# Designing a minibinder against a DUF3885 protein

A tyrosine on a strand of the target sits in a site that mixes aromatic side chains with charged loops. The target is a DUF3885 domain-containing protein from Bacteroidota, possibly a single domain of it, and the binder has 86 residues. Every structure and binding outcome here comes from computational prediction rather than measurement.

Target sequence: MKENDFIDFWNKEYPEALPINHELKWMFQDRWFRIHSLPESKRYADSEDEYKILLDRQNKLFEDLIGEGEEIAISFGLYTGDDIINDNYKELTDFGEFQKVLTIDLHKERPEEYEYVMYLDLFVKIEKWEKDSRNDILKAIANDEIRAMFICPARKCIIAPYDGGVDVIVDSSEKRDKLKTKYRDWLSDREDGM

Starting binder: MTKKELFEELKESVGKYPRRALRLAKRLNRAGVEVEKSLEDGTAYIKVEFEDEDGEYEVEFEVLLADVLELLADDDDDDDDDFFPF

Computed backbone of the complex, before any changes:
């Protein structure tokens, strides 16, 4: 798959969802689970030892759900409005050559959530996953510097890290339940799984 | 992290990492630092200021409402609603 093919793929596999991390858990609740990145649900790593725990947990998900050498799409979104100059694009160039594939009119698509003119510029890079190859992006996400999703077309799964953990969408509720059992020590204590 | 350390991280994040800046402002507010917040036409305006024995510390920045909404959507931090009341 090339970057310009991503939107057609997304619309076929996830037809009612915007490619925005925080929408996925509500759109695909029966296929969703969340892990936390650190023991006791600690939100931010304060040492190299804690970054190692965070990265080990997150790379384990990639190993289990995707696997070495599988093709992934890395997706970044940048918000823009009328009055704010957003040059987060420069931060994306530090992680490789990403291609802009779409601009989403958020006010049009989700008017109750985005009452003002608001856009999302979507950038994608297609690459093969290799163990530990993207710790640079994973650490940046953990620190709230960027937000990205990792999509595997062959496995029909999404790994969407955020600063406190990882949202995961898989291809069935049965697979979701098996994975929740496997990762039970990393799940939230909350009834809603958040 | 101390108030000064959080403030220095906030200054480094302003203009680069809007969600990180918002989280650092929230962490400073939890530590007792005054944070002024307002919303106008889809833009949140944030001012953080405090003083100690060594001097005065102040920074102002703005972020898009979309960045605020993304933070709130994580919903694993119960006091986000208290900090972002708009």
């Amino acid at each position: 798959m090339k970057e310009n093919d991503f939107i057609d793929f997304w619309n076929k596999e996830y037809p009612e969802a915007l490619p925005i991390n925080h929408e996925l858990k509500w759109m695909f609740q029966d296929r969703w689970f969340r892990i936390h990145s650190l023991p006791e649900s600690k939100r931010y790593a304060d040492s190299e030892d804690e970054y190692k725990i965070l990265l080990d947990r997150q790379n384990k998900l990639f190993e289990d759900l995707i696997g070495e050498g599988e093709e992934i799409a890395i997706s970044f979104g940048l918000y823009t409005g009328d009055d704010i100059i957003n040059d987060n694009y420069k931060e994306l160039t530090d992680f490789g050559e990403f291609q802009k594939v779409l601009t989403i009119d958020l006010h049009k698509e989700r008017p109750e959530e985005y009452e003002y003119v608001m856009y999302l510029d979507l950038f994608v890079k297609i690459e093969k996953w290799e163990k530990d190859s993207r710790n640079d992006i994973l650490k940046a996400i953990a620190n709230d510097e960027i937000r990205a999703m990792f999509i595997c077309p062959a496995r029909k799964c999404i790994i969407a890290p955020y600063d406190g953990g990882v949202d995961v969408i898989v291809d069935s509720s049965e697979k979701r339940d098996k994975l929740k059992t496997k990762y039970r020590d990393w799940l939230s204590d909350r009834e809603d799984g958040m | 992290m101390t108030k000064k350390e959080l403030f220095e991280e906030l200054k480094e994040s302003v203009g680069k990492y809007p969600r990180r800046a918002l989280r650092l402002a929230k962490r400073l507010n939890r530590a007792g630092v005054e944070v002024e917040k307002s919303l106008e036409d889809g833009t949140a305006y944030i001012k953080v200021e405090f003083e100690d024995e060594d001097g005065e510390y102040e920074v102002e920045f703005e972020v898009l409402l979309a960045d605020v909404l993304e933070l709130l959507a994580d919903d694993d931090d119960d006091d986000d609603d208290d900090f972002f009341p708009f």

Each step applies its replacements to the best design so far.

## Step 1: R19G+R23Q

Problem: What happens when two arginines in the binder's second helix become glycine and glutamine?

Solution: The design ranks far lower and is dropped. Binder Arg23 originally forms a salt bridge with target Asp163, while binder Arg19 lies near the like charge of target Arg147. The variant has no reliable pose. Losing the bridge or loosening the helix with glycine may outweigh any relief from repulsion.

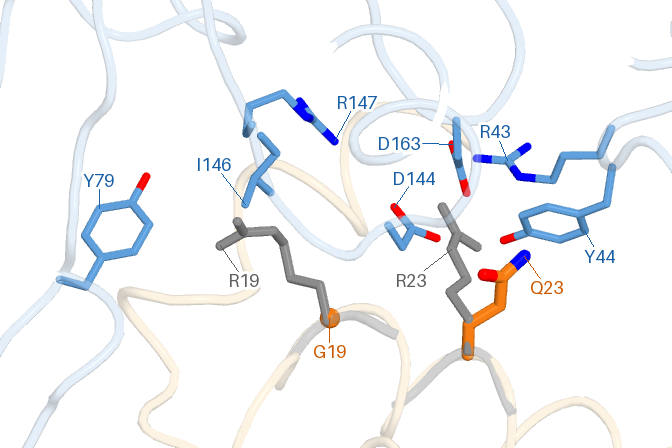
R19G+R23Q laid onto the earlier pose, with old side chains gray, new ones orange and target residues, including Arg147 and Asp163, blue. Only one of the repeated predictions is pictured each time, with dashes for its possible hydrogen bonds; the text goes by what most predictions agree on, which may be fewer bonds.

## Step 2: Y17F+L64K

Problem: How does the binder fare with phenylalanine at loop position 17 and lysine at position 64 in its third strand?

Solution: The pair is predicted to impair binding severely and is discarded. Binder Tyr17 rests against target Glu91 and Glu145, and binder Leu64 against target Tyr79, Thr80 and Met118. The variant cannot be placed with confidence, perhaps because a charge suits that largely nonpolar patch poorly.

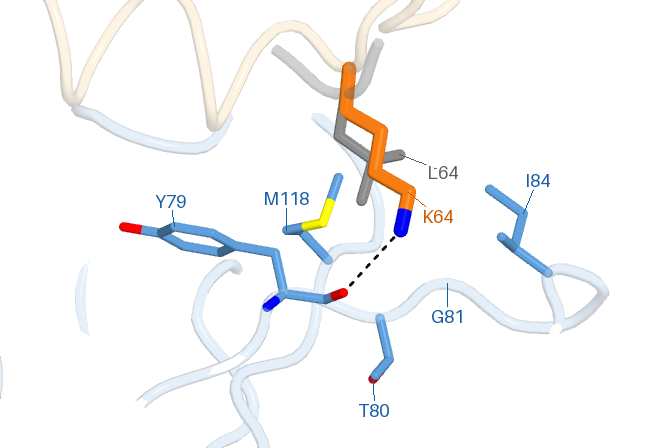
L64K beside target Tyr79, Thr80 and Met118.

## Step 3: R20N+E62Q+L64A

Problem: What follows from asparagine in the binder's second helix, plus glutamine and alanine in its third strand?

Solution: A much lower ranking follows, so the starting design stays. Binder Arg20 had hydrogen bonds to the backbone of target Asn143 and Asp144. In a changed pose, Asn20 meets target Tyr89 instead. The short binder Ala64 loses leucine's packing, and position 62 has no lasting contact in either form.

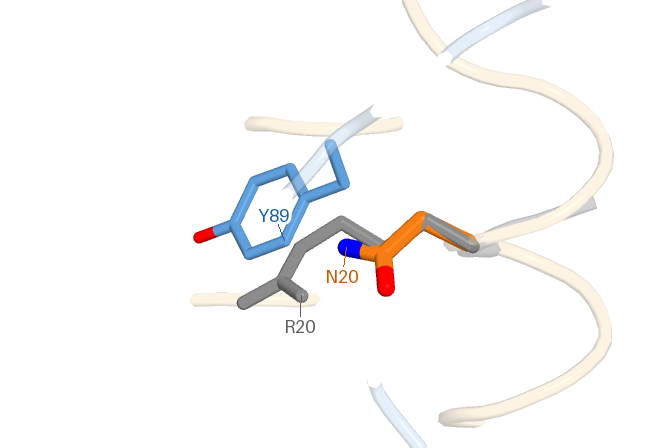
R20N near target Tyr89, with the old binder laid onto the new pose.

## Step 4: Y17M+R23L

Problem: Do methionine at binder loop position 17 and leucine in the second helix suit the site?

Solution: The variant ranks far lower and is set aside. No dependable pose emerges. Leucine cannot reproduce binder Arg23's salt bridge to target Asp163, a possible cause shared with step 1, though binder Tyr17's ring is also gone.

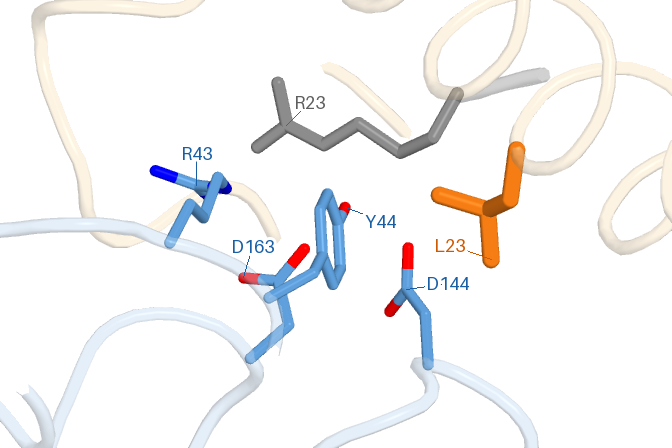
R23L with target Arg43, Tyr44, Asp144 and Asp163.

## Step 5: Y17H+G42S

Problem: What do histidine and serine bring to these binder loops?

Solution: They are predicted to impair binding and are not kept. Binder His17 hydrogen-bonds to the backbone of target Asn143 and touches Asp144 and Glu145. Binder Arg19 gains a salt bridge to target Asp144, but binder Arg20 loses its hold on that loop, possibly a poor trade. Binder position 42 only grazes the target either way.

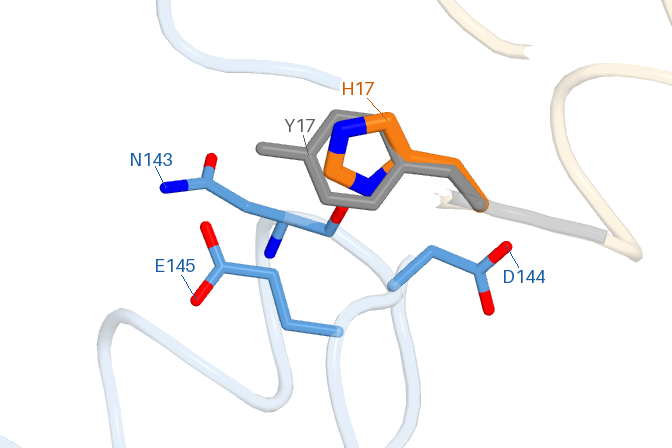
Y17H by target Asn143, Asp144 and Glu145, with the old binder overlaid on the new pose.

## Step 6: D41K+E70I

Problem: What if a binder loop aspartate becomes lysine and a third-helix glutamate becomes isoleucine?

Solution: This design ranks higher and becomes the best design so far. Binder Ile70 still lies against target His22 and Tyr79, giving up glutamate's hydrogen bond to Tyr79 and contact with Arg147. Binder Lys41 settles against target Tyr116, and binder Ala73 gains target Trp26. Nonpolar carbon may suit these rings better than acid groups do, though neither replacement is tested alone.

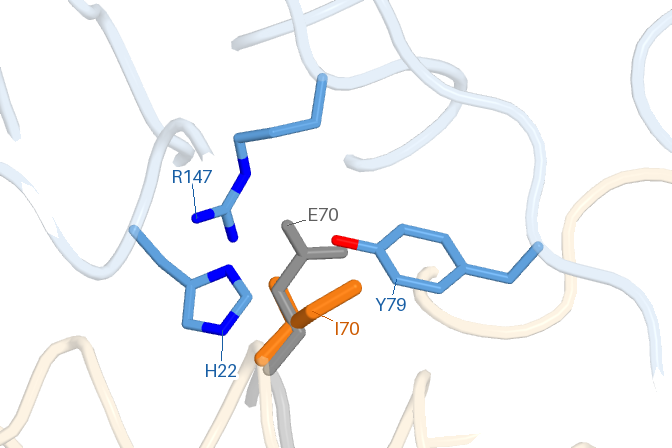
E70I with target His22, Tyr79 and Arg147.

## Step 7: R20K+L69I+D80E

Problem: How do conservative replacements in the binder's second helix, third helix and acidic tail fare?

Solution: Together they are predicted to improve binding, and all are carried forward. Binder Lys20 keeps a backbone hydrogen bond to target Asp144, loses the bond to Asn143 and reaches Tyr44. Binder Ile69 touches target Glu113 and Tyr114 as leucine did, while binder Glu80 makes no stable contact. Binder Asp75 and Asp77 gain bonds to target Arg190, so the benefit may be spread across the interface.

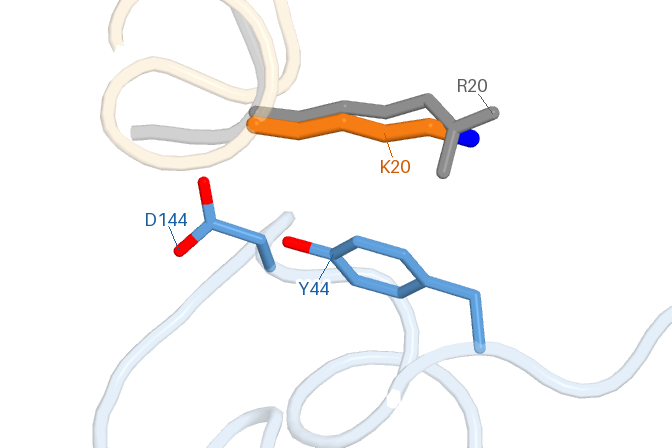
R20K near target Tyr44 and Asp144, with the old binder laid onto the new pose.

## Step 8: Y17F+D76Y

Problem: What results from removing binder Tyr17's hydroxyl and putting tyrosine in the tail?

Solution: Predicted binding is essentially unchanged, and the pair is not adopted. Binder Phe17 retains target Asp144 and Glu145 but not Asn143. Binder Tyr76 trades aspartate's bonds with target Arg43 and Tyr162 for a backbone hydrogen bond to Arg190. Binder Asp75 shifts its salt bridge from target Arg190 to Arg43, which may compensate.

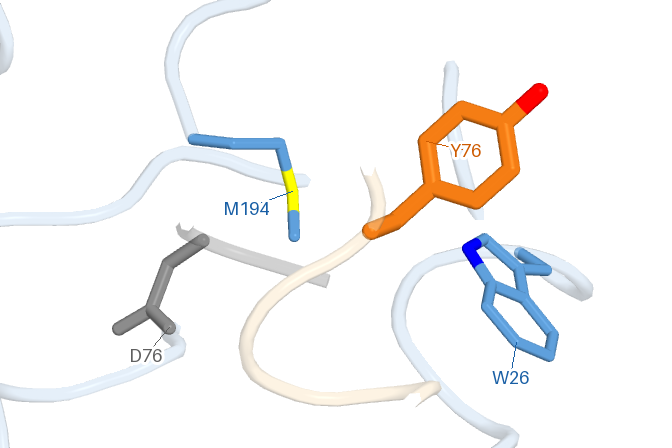
D76Y with target Trp26 and Met194, the old binder overlaid on the new pose.

## Step 9: R19H+D76Q

Problem: How does the binder respond to histidine in its second helix and glutamine in its tail?

Solution: It ranks far lower, and both replacements are dropped. In the best design so far, binder Arg19 pairs with target Asp144, and binder Asp76 with target Arg43. The variant sits differently, with His19 on target Asp87 and Gln76 on target His22. Those charge pairs may help set the orientation.

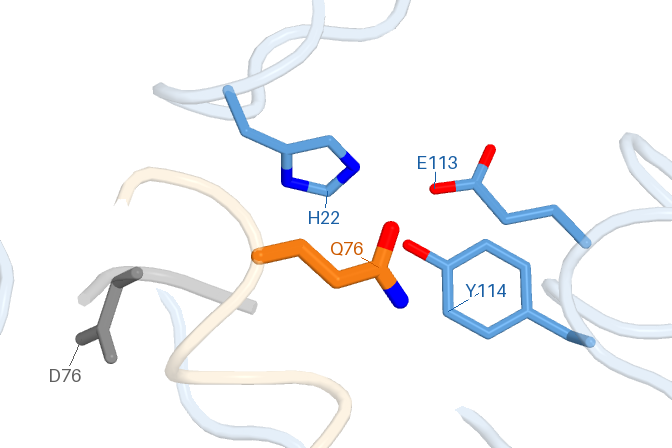
D76Q near target His22, Glu113 and Tyr114, with the old binder laid onto the new pose.

## Step 10: S13A+E51S+I70E

Problem: What if glutamate returns to binder position 70, alongside replacements in the first helix and second strand?

Solution: The combination is predicted to impair binding, so Ile70 stays. Binder positions 13 and 51 have no persistent target contact. Binder Glu70 gains a hydrogen bond to target Tyr79 and a salt bridge to Arg147, while binder Tyr17 loses target Asn143. The new bonds may not repay the cost of stripping water from a carboxylate.

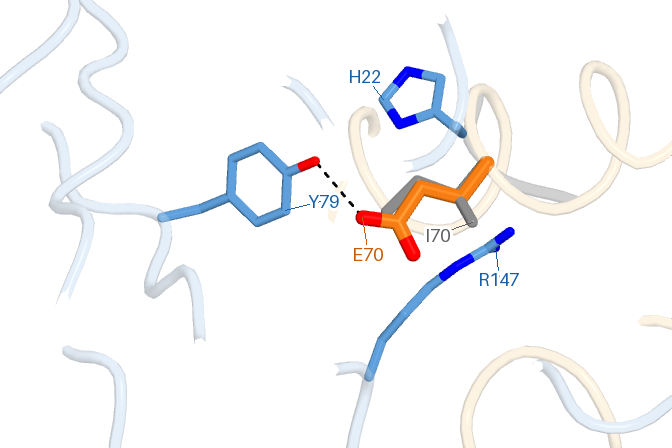
I70E beside target His22, Tyr79 and Arg147.

## Step 11: A66R+D78S

Problem: What is the effect of arginine in the binder's third helix and serine in its tail?

Solution: The result ranks lower and is not retained. Binder Arg66 touches target Tyr79 and Tyr114 just as alanine does, and binder Ser78 loses a marginal contact with target Arg190. Binder Tyr17 and Arg19 lose contacts around target Asp144, suggesting that the added bulk may shift the binder.

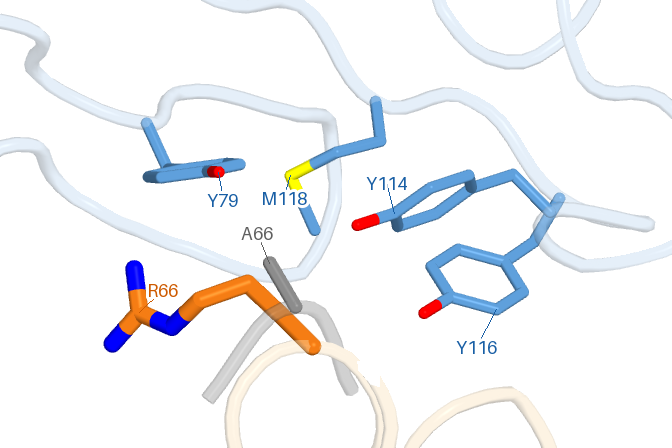
A66R among target Tyr79, Tyr114, Tyr116 and Met118.

## Step 12: K20M+L64E

Problem: How do methionine in the binder's second helix and glutamate in its third strand perform?

Solution: They are predicted to impair binding greatly and are rejected. Binder Met20 keeps target Tyr44 but loses the backbone hydrogen bond to Asp144. Binder Leu64 by now rests on target Ile84, whereas Glu64 merely brushes target Met118. A charge probably substitutes poorly for that hydrophobic contact, though either replacement could be responsible.

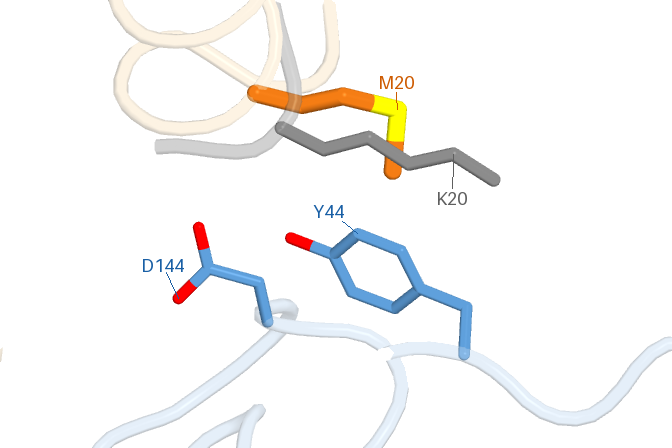
K20M with target Tyr44 and Asp144.

## Step 13: K11Q+L39M+D76E

Problem: What comes of glutamine in the binder's first helix, methionine in its first strand and a longer acid in its tail?

Solution: The ranking holds about level, leaving the best design so far in place. Binder Gln11 has no lasting contact, and binder Met39 adds one with target Tyr116. Binder Glu76 moves from target Arg43 and Tyr162 to Arg190 and Met194. As in step 8, binder Asp75 takes over the bridge to target Arg43, suggesting an adaptable tail.

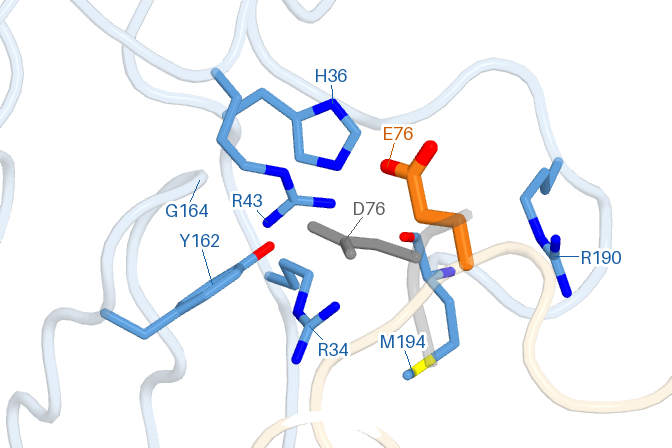
D76E with target Arg43, Tyr162, Arg190 and Met194.

## Step 14: K16R+L64P

Problem: What happens with arginine in a binder loop and proline in the third strand?

Solution: The design ranks much lower, and neither replacement is kept. Binder Arg16 loses lysine's faint contact with target Asp144 and Glu145, and binder Pro64 loses target Ile84. Binder Tyr17 also slips off target Asn143 and Asp144. Proline lacks a backbone amide hydrogen and may distort the strand.

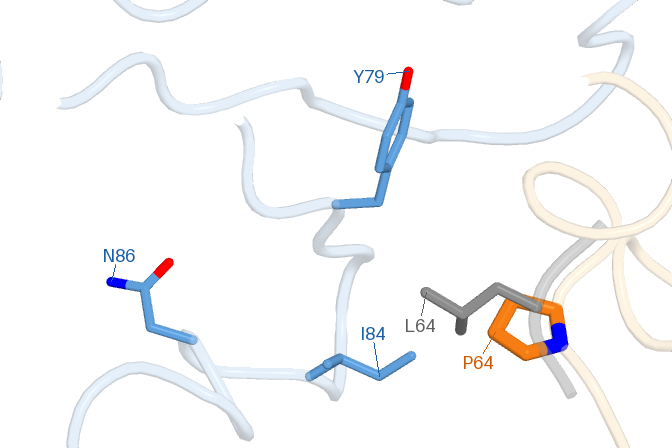
L64P near target Tyr79, Ile84 and Asn86.

## Step 15: R19A+I70E+D76E

Problem: How does alanine in the binder's second helix combine with glutamates in its third helix and tail?

Solution: This set is predicted to impair binding sharply and is discarded. The pose is too uncertain to read contacts from. Alanine cannot form binder Arg19's salt bridge to target Asp144, which may compound the cost of replacing binder Ile70 against target His22 and Tyr79. D76E appears tolerated in step 13.

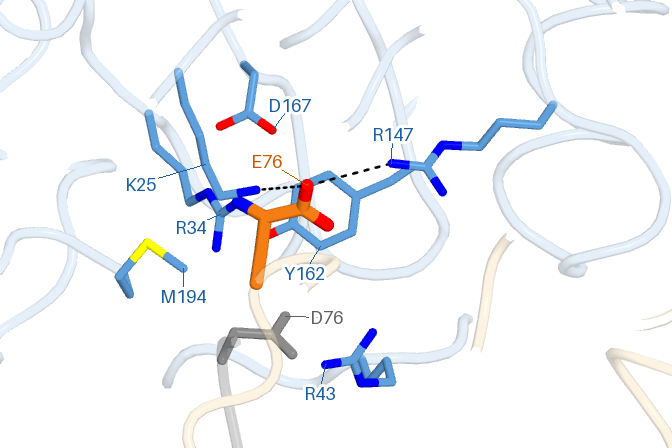
D76E with target residues including Arg34, Arg43 and Tyr162.

## Step 16: K20Q+D75L+D76W

Problem: What if glutamine enters the binder's second helix while two tail aspartates turn hydrophobic?

Solution: The variant ranks far lower and is not carried forward. In a different pose, binder Gln20 leaves target Tyr44 and Asp144 for Asp87 and Tyr89. Binder Leu75 and Trp76 only skim the target, without the salt bridges to its Arg190 and Arg43. With both acids gone, presumably neither position can cover for the other.

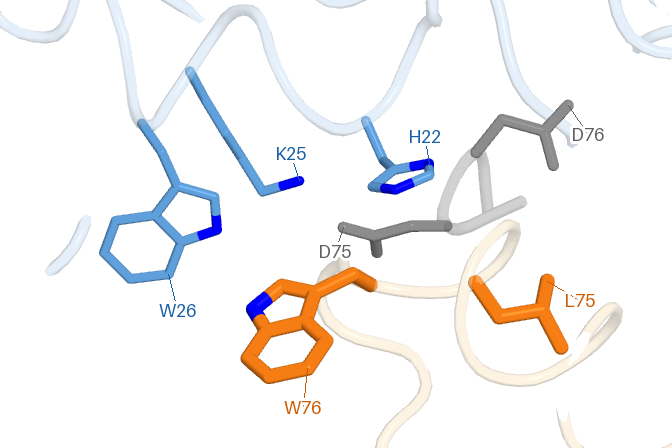
D75L+D76W near target His22, Lys25 and Trp26, with the old binder laid onto the new pose.

## The best design

The best design overall comes from step 7. It carries R20K+D41K+L69I+E70I+D80E and ranks far higher than the start, with a confidently predicted interface.

Final binder: MTKKELFEELKESVGKYPRKALRLAKRLNRAGVEVEKSLEKGTAYIKVEFEDEDGEYEVEFEVLLADVIILLADDDDDDEDDFFPF

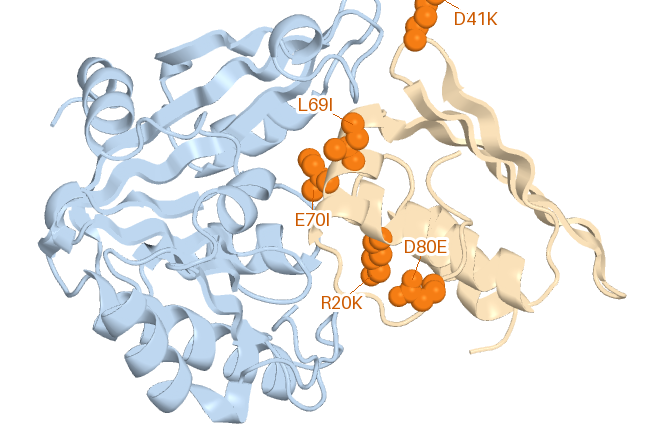
The final complex, with the target pale blue, the binder pale orange and side chains that differ from the start as orange spheres.

## What this target wants

The predictions favor a nonpolar face on the binder's third helix. Leu65, Ala66, Ile69, Ile70 and Ala73 cover target His22, Trp26, Tyr79 and Tyr114. Nearby, binder Leu64 meets target Ile84, and binder Lys41 meets target Tyr116.

Around that face, they favor complementary charges. Binder Tyr17, Arg19 and a basic residue at position 20 hold the target loop around Asp144, and binder Arg23 pairs with target Asp163. The binder's acidic run from Asp74 to Asp77 engages target Arg34, Arg43, Arg147 and Arg190, with some freedom at binder position 76 while Asp75 remains.

Because replacements always come in groups, advice on single positions is inferred. In the binder, the predictions disfavor removing the positive charge at 19, 20 or 23, replacing Leu64 with a charged residue, alanine or proline, placing arginine at 66 or glutamate at 70, and making both 75 and 76 hydrophobic.